Antibody Fv design against a Campylobacterales type II toxin-antitoxin system RelE/ParE family toxin

Target sequence: MKLRFEKEFVLSLQRKIQFIALDSLASAKAFQKGILESCEALLEMPYKYRQSLYHDDKNIRDLIYKGYTIIYAIEEEFISVLALINQESYTFKA

Starting Fv, with each chain numbered sequentially: VH: EVKLLESGGGLVQPGGSQKLSCAASGFTFSSKWMSWVRQAPGKGLEWIGEISPSGSKINYTPSLKDKFIISRDNAKNTLYLQMSKVRSEDTALYYCARLLLPLEDYWGQGTTLTVSS VL: DIVMTQAAFSNPVTLGTSASISCRSSKSIVTSYGDISLYWYLQKPGQSPQLLIYQLDLQASGVPDRFSSSGSGTDFTLRISRVEAEDVGVYYCAQILHDPYTFGGGTKLEIK

The two are predicted to dock like this:
Amino acid sequence: MKLRFEKEFVLSLQRKIQFIALDSLASAKAFQKGILESCEALLEMPYKYRQSLYHDDKNIRDLIYKGYTIIYAIEEEFISVLALINQESYTFKA
Amino acid sequence: EVKLLESGGGLVQPGGSQKLSCAASGFTFSSKWMSWVRQAPGKGLEWIGEISPSGSKINYTPSLKDKFIISRDNAKNTLYLQMSKVRSEDTALYYCARLLLPLEDYWGQGTTLTVSS
Amino acid sequence: DIVMTQAAFSNPVTLGTSASISCRSSKSIVTSYGDISLYWYLQKPGQSPQLLIYQLDLQASGVPDRFSSSGSGTDFTLRISRVEAEDVGVYYCAQILHDPYTFGGGTKLEIK
């Protein structure tokens, strides 16, 4: 299996990295590294985390990293990383 | 800082064999897919193939599949490209690369293989 | 295999003006989630390729916003506004979705 990072996720990560860097470049680099390493660990155990609270599909899962939710999908050849969200900026769907 | 350094190029006779190396540093090499890409003189880029973190899965460009063997040694942080029965068309600059990162990738400086009679 | 097609040369440009480079894929390069898996690389003289554009239209890290890319279907365009002398090199489009990954033949940007 390989990782693919979809545009919505990449844009969110970029914005968060830029925001953190206003306080500390070192913290921004550590956050980016932690996010990417957490995603890479999914390749060994794709179903480790629960089904996403934001989607009605058992192949879409939520990975939690430091108060952020990484939404990802398990496909045949890929794990697609779809979104990076936090509780304050996301609207739950009923 | 991520660094990739290829070596093992040079002059080789047609029909010969050669093994190229790529030393990796500045990242967790054992957890990454790695690729080889080549560029013949005055020509474009050609992806040769890729190898999974454990080395258990290797994908090749189909026309190159029986000519090249990609391997890795995670204890030495080193990627390898073994070539056999080389021909003049295998003369190229050979890059190792770490592709498929969000908004970035990493390439070595390349090592030149020259096949001449 | 997916063939990525580029013209070998762009029209020479005057410094400070805009340049456009076209690319066409022989098949769709859209992911299951609707993103276009098109990448642009710059290879400056004597250097390794460097990533300019990620997934159609996102500038790679450290790439100025004067590099932009757009497209739909199988037709894509890289636009460079306010061309600088350091932009000289060969521009490759690539698809990194389907095995084998494939690059265009490259388009050389020249300054008048």
């Amino acid at each position: 299996m390989k990782l693919r990072f979809e545009k919505e996720f990449v844009l969110s990560l970029q914005r968060k990295i830029q925001f953190i860097a206003l306080d500390s470049l070192a913290s921004a680099k550590a956050f980016q590294k932690g996010i990417l390493e957490s995603c890479e660990a999914l390749l060994e155990m794709p179903y480790k985390y629960r089904q996403s609270l934001y989607h009605d599909d058992k192949n879409i899962r939520d990975l939690i990293y430091k108060g952020y939710t990484i939404i990802y999908a398990i496909e045949e050849e890929f794990i697609s990383v779809l979104a990076l969200i936090n509780q304050e900026s996301y609207t739950f769907k009923a | 800082e991520v660094k990739l350094l290829e070596s093992g190029g040079g002059l080789v006779q047609p029909g010969g064999s050669q093994k190229l190396s790529c030393a990796a540093s500045g990242f967790t090499f054992s957890s990454k897919w790695m690729s080889w890409v080549r560029q013949a003189p005055g020509k474009g880029l050609e992806w040769i193939g890729e190898i999974s973190p454990s080395g258990s899965k290797i994908n090749y460009t189909p026309s190159l599949k029986d000519k090249f063997i990609i391997s890795r040694d995670n204890a030495k942080n080193t990627l390898y490209l073994q070539m056999s029965k080389v021909r003049s068309e295998d003369t190229a600059l050979y890059y190792c690369a770490r592709l498929l990162l969000p908004l970035e990738d990493y390439w070595g400086q390349g090592t030149t293989l020259t096949v001449s009679s | 295999d997916i063939v990525m097609t580029q013209a070998a040369f762009s029209n020479p440009v005057t410094l400070g003006t805009s340049a456009s480079i076209s690319c066409r894929s022989s098949k769709s390069i859209v992911t299951s989630y609707g993103d276009i898996s098109l990448y642009w690389y710059l290879q400056k003289p004597g250097q390794s390729p460097q990533l300019l554009i990620y997934q159609l239209d996102l500038q790679a890290s450290g790439v100025p916003d004067r590099f932009s890319s757009s497209g739909s279907g199988t037709d894509f365009t890289l636009r460079i506004s306010r061309v600088e002398a350091e932009d000289v090199g060969v521009y490759y489009c690539a698809q990194i979705l389907h095995d084998p990954y494939t690059f265009g033949g490259g388009t050389k940007l020249e300054i008048k």

All structures and binding outcomes here came from computation, and none was measured experimentally.

1. The first candidate, heavy L100G/L101I, changed CDR-H3, where L100 grazed target F5 and L101 had no stable contact. It was predicted to bind worse than the starting baseline. I101 leaned against F5 and heavy S31 gained a hydrogen bond to target E40, but light Y54 lost its bond to the F5 backbone. These contacts did not clearly explain the decline.

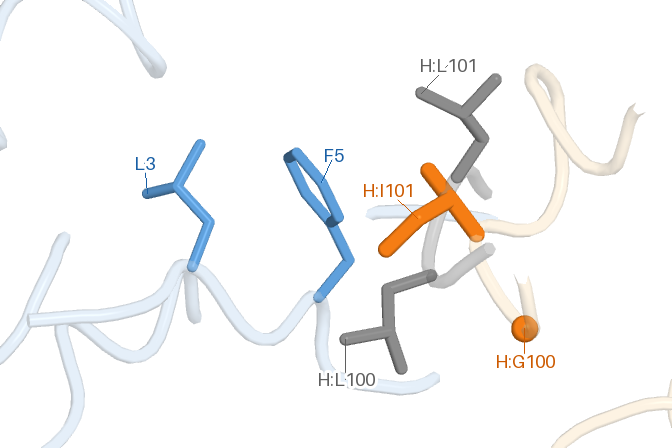
Heavy L100G/L101I beside target L3 and F5, with old side chains gray, new ones orange and target residues blue. Here and below, any dashes link polar atoms that lie close in one sampled model; the text goes by what most predictions agree on, which may be fewer bonds.

2. Heavy L100G was next combined with light D35S/I96D. Light I96 had no regular partner, while D35 in CDR-L1 bonded to the target K7 backbone but sat against the like-charged E6. Predicted binding improved, and this became the baseline. S35 kept the backbone bond and added a hydrogen bond to E6, and D96 brushed target R4. The shifts at heavy S31 and light Y54 recurred. Relief of acid-acid repulsion was a plausible reason, though no replacement was tested alone.

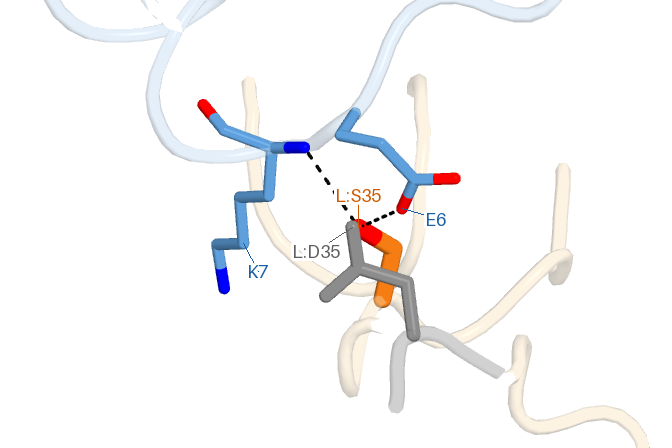
Light D35S with target E6 and K7.

3. Light Y54S/D57N replaced a framework tyrosine resting on target V10 and a CDR-L2 aspartate salt-bridged to target K7. The candidate was predicted to bind worse. S54 lost the contact, N57 made only a hydrogen bond to K7, and heavy S31 let go of target E40. Lost nonpolar cover and lost charge pairing could both have contributed.

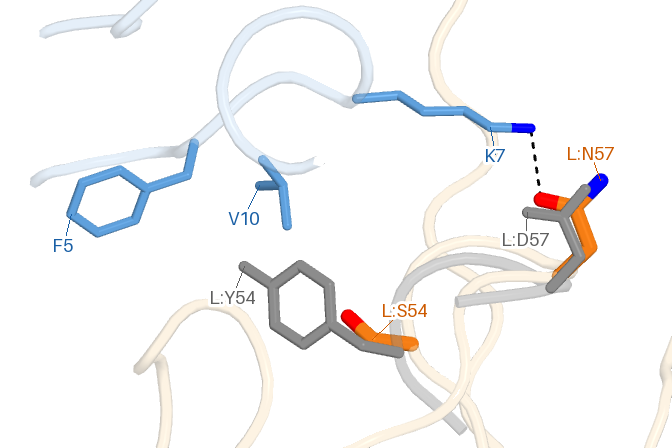
Light Y54S/D57N with target F5, K7 and V10.

4. Heavy K57E, in CDR-H2, came with light D99N, in CDR-L3. Neither old residue held the target steadily in the baseline. The pair was predicted to bind better and was carried forward. E57 hydrogen-bonded to the backbone of target M1, while N99 remained unengaged. An acid probably suited the target's positive N-terminal end better than a lysine did.

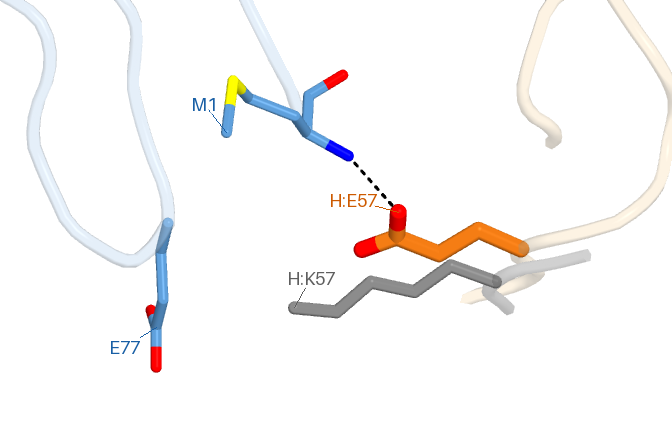
Heavy K57E with target M1 and E77.

5. Heavy S31Y and light S32T/S35T replaced serines that respectively bonded to target E40, grazed E75, and bonded to E6 and the K7 backbone. Modelled binding fell. Y31 lay against E37 and E40 without the hydrogen bond, although heavy T28 gained one to E37. The new threonines largely preserved the serines' contacts, but light Q55 lost its bond to the K7 backbone. The lost bonds may have outweighed the additions.

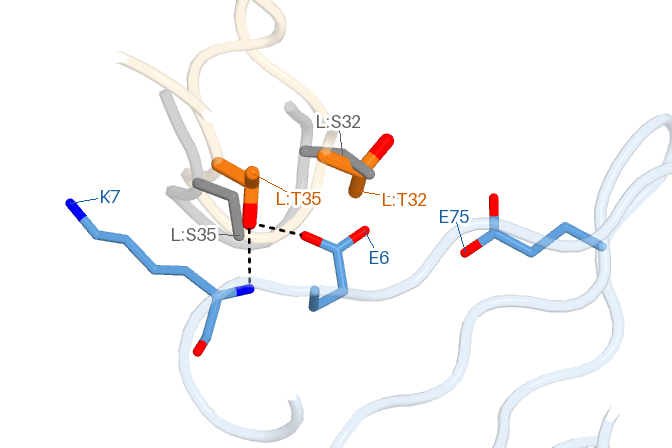
Light S32T/S35T with target E6, K7 and E75.

6. Heavy E104W with light Y54F/Y101R altered residues that respectively bonded to target Q32, rested on V10 and bonded to K2. This candidate was predicted to bind worse. F54 kept V10 and W104 settled against Q32 and L36, but heavy P102 came away from V10 and L36, and R101 found no partner. The tryptophan may have crowded CDR-H3, and arginine was an unlikely match for a lysine.

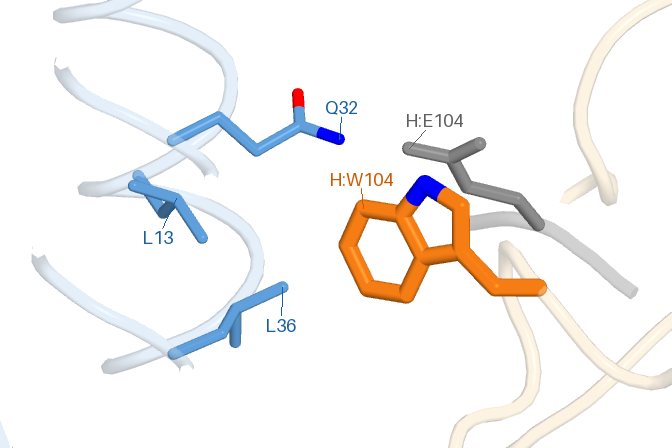
Heavy E104W with target L13, Q32 and L36.

7. Heavy W33E/light Q55W replaced a tryptophan lying against target K2 and a CDR-L2 glutamine bonded to the backbone of target F5 and K7. The prediction was for worse binding. E33 scarcely reached K2. W55 spread across R4 to K7 but kept only the F5 bond, while light L58 lost target V10 and light Q59 lost target Q14. The larger ring apparently disturbed its own loop's fit.

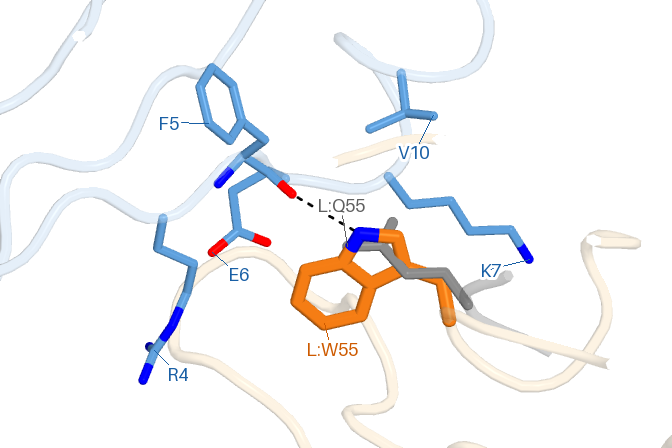
Light Q55W with target R4, F5, E6, K7 and V10.

8. Heavy E57S/light Q55R changed the glutamate holding the target M1 backbone and that same glutamine. Again the candidate was predicted to bind worse. S57 made no lasting contact, and R55 kept the F5 bond, lost the K7 bond and brought positive charge near target R4. Both replacements gave up a backbone bond, a likely cost.

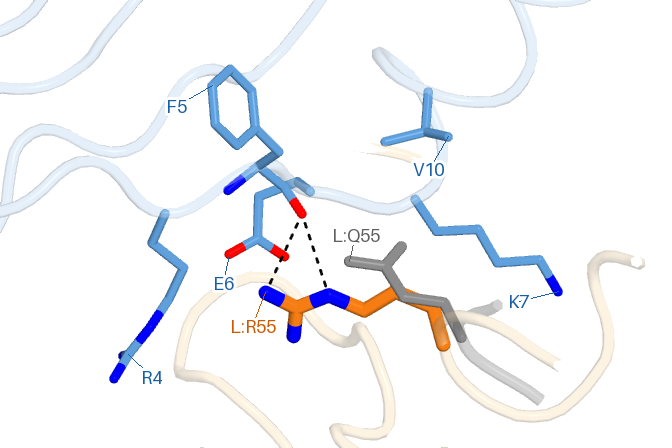
Light Q55R with target R4, F5, E6, K7 and V10.

9. Light D57N/L97D changed the salt-bridge partner of target K7 and a CDR-L3 leucine whose backbone bonded to target R4. Binding was predicted to be worse. D97 kept that bond and added a salt bridge to R4, but N57 again managed only a hydrogen bond to K7, and heavy S31 again lost target E40. The new ion pair apparently did not compensate.

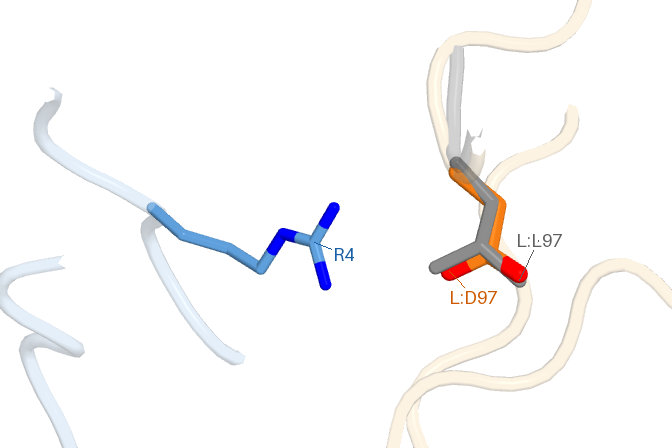
Light L97D with target R4.

10. Heavy P102V/light L58Y altered two nonpolar contacts: the proline sat against target F5, V10 and L36, and the leucine against K7, V10 and L11. The candidate was predicted to bind far worse and could not be placed reliably on the target. Losing proline's loop constraint or enlarging the leucine might have spoiled the fit around V10.

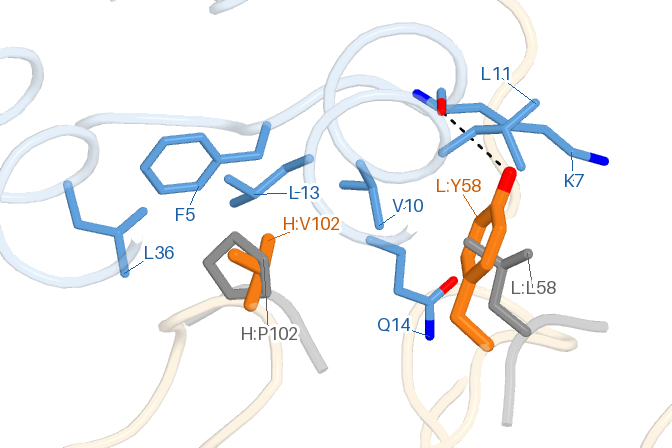
Heavy P102V and light L58Y with target F5, K7, V10, L11, L13, Q14 and L36.

11. Heavy G100L/E104L came with light Y33S. G100 grazed target F5, E104 bonded to Q32, and Y33 in CDR-L1 covered E6, S80 and L82 while bonding to E75. Predicted binding dropped sharply, with no trustworthy arrangement of the complex. Removing the ring's broad contact was one possible cause, inseparable from the CDR-H3 changes.

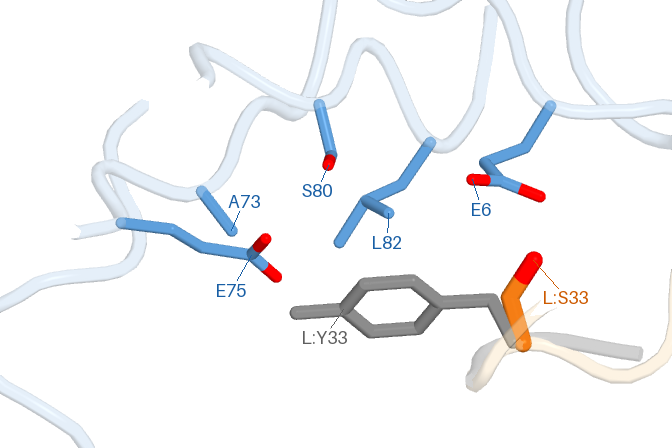
Light Y33S laid onto the baseline's pose, with target E6, A73, E75, S80 and L82.

12. Heavy E104V with light T31R/Y33E replaced the same glutamate and tyrosine, plus a threonine that touched and bonded to target E6. This too was predicted to bind far worse, and its placement was uncertain. Besides removing the ring, E33 would have put an acid near target E6 and E75, probably an unfavorable setting.

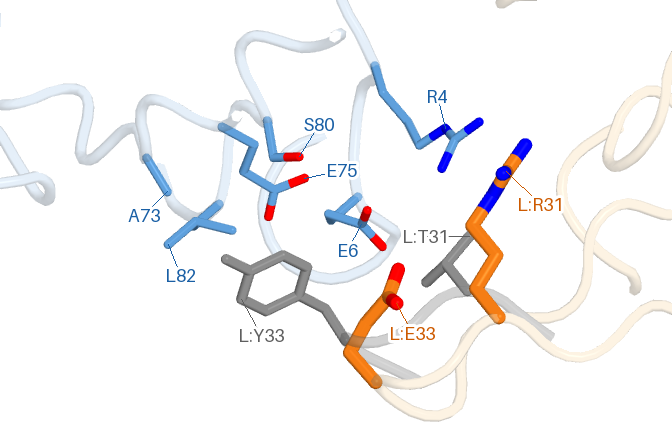
Light T31R/Y33E laid onto the baseline's pose, with target R4, E6, E75, S80, A73 and L82.

13. Light Y33W/S37M changed that tyrosine again, along with a nearby serine that had no consistent contact. The candidate was predicted to bind better and became the baseline. W33 covered target E6, A73 and L82 and kept the E75 bond. M37 and light T31 lay against target R4, light Q55 against K7, and heavy P102 reached L13. The pair seemed to fill space while preserving polar contacts.

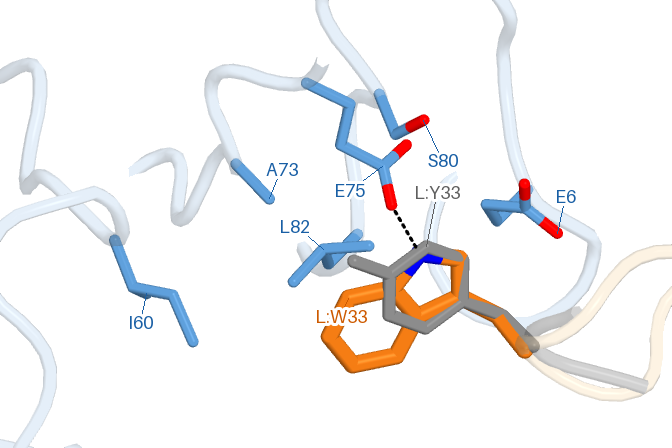
Light Y33W with target E6, I60, A73, E75, S80 and L82.

14. Heavy L101V/L103V and light L58W replaced leucines that respectively grazed target F5 and E40, touched V10 and Q14, and touched K7, V10 and L11. Modelled binding was far worse. V101 only brushed L36, V103 kept just Q14, and W58 shifted to L11 and Q14. Heavy P102 also lost L13. Uncovering V10 from both sides probably mattered.

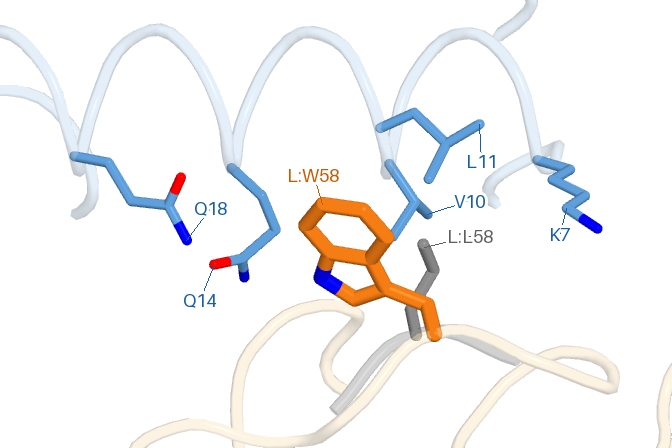
Light L58W with target K7, V10, L11, Q14 and Q18.

15. Light W33M/M37R/L97F changed the tryptophan over target E6, A73 and L82, the methionine against target R4, and the leucine whose backbone bonded to R4. The result was a large predicted loss of binding. F97 kept its bond, but M33 lost A73 and the E75 bond, R37 set like charge against R4, and light T31 and S35 loosened against E6. Repulsion and the missing ring were both plausible causes.

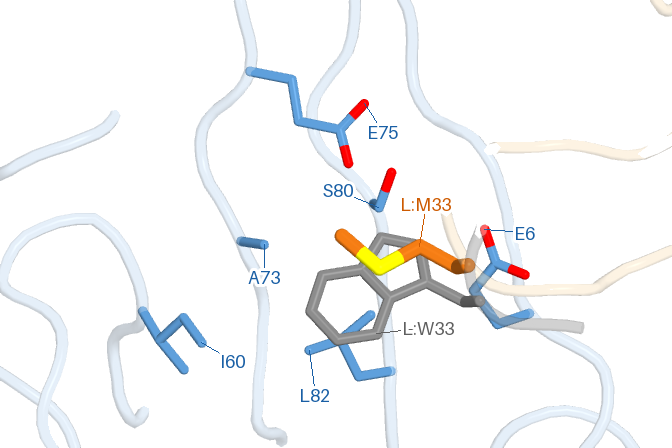
Light W33M with target E6, I60, A73, E75, S80 and L82.

16. Light T31R/Y54W replaced the threonine against target R4 and E6 and the tyrosine on target V10. It was predicted to bind worse. R31 formed salt bridges with E6 and E75 and bonded to S80, but also sat close to R4. W54 added F5, while heavy P102 lost target L13 and L36. Repulsion or displacement of the proline may have outweighed the new contacts.

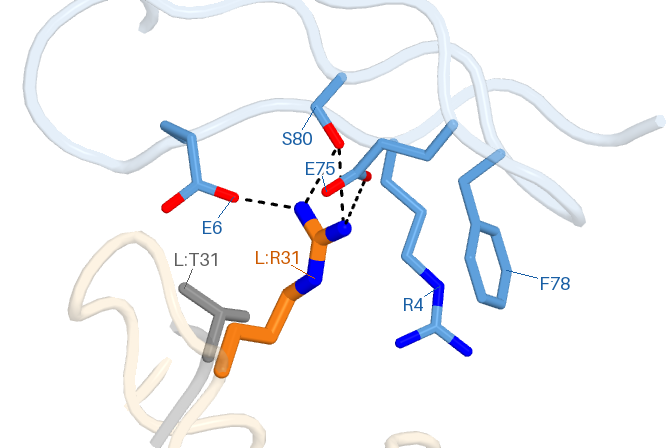
Light T31R with target R4, E6, E75, F78 and S80.

The best design was candidate 13, carrying heavy K57E/L100G and light Y33W/D35S/S37M/I96D/D99N. It was predicted to bind far better than the start, with a confidently modelled interface.

Final sequence: VH: EVKLLESGGGLVQPGGSQKLSCAASGFTFSSKWMSWVRQAPGKGLEWIGEISPSGSEINYTPSLKDKFIISRDNAKNTLYLQMSKVRSEDTALYYCARLGLPLEDYWGQGTTLTVSS VL: DIVMTQAAFSNPVTLGTSASISCRSSKSIVTSWGSIMLYWYLQKPGQSPQLLIYQLDLQASGVPDRFSSSGSGTDFTLRISRVEAEDVGVYYCAQDLHNPYTFGGGTKLEIK

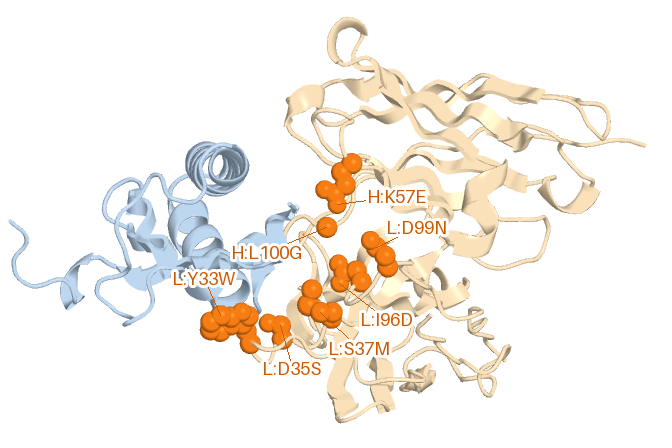
The final complex, with the target pale blue, the binder pale orange and side chains that differ from the start as orange spheres.

Since replacements always came in groups, preferences at single positions remained inferences. The predictions favored close nonpolar cover of the target patch formed by F5, V10, L11, L13 and L36, supplied by heavy P102 and L103 and light Y54 and L58. They also favored a hydrogen-bonding aromatic at light 33, over target L82 and beside E75, and methionine at light 37 against R4.

Along the target's N-terminal stretch, they favored small hydroxyl residues at light 31 and 35 for E6, and glutamine at light 55 for the F5 and K7 backbone. Acids suited heavy 57 at M1, heavy 50 at K2 and light 57 at K7. Heavy W33 and light Y101 also held K2, while heavy S31 and K32 held E40. The things to avoid were acids beside target E6, arginines beside R4, loss of the ring at light 33, and bulkier residues that gained contacts while displacing backbone bonds or the cover around V10.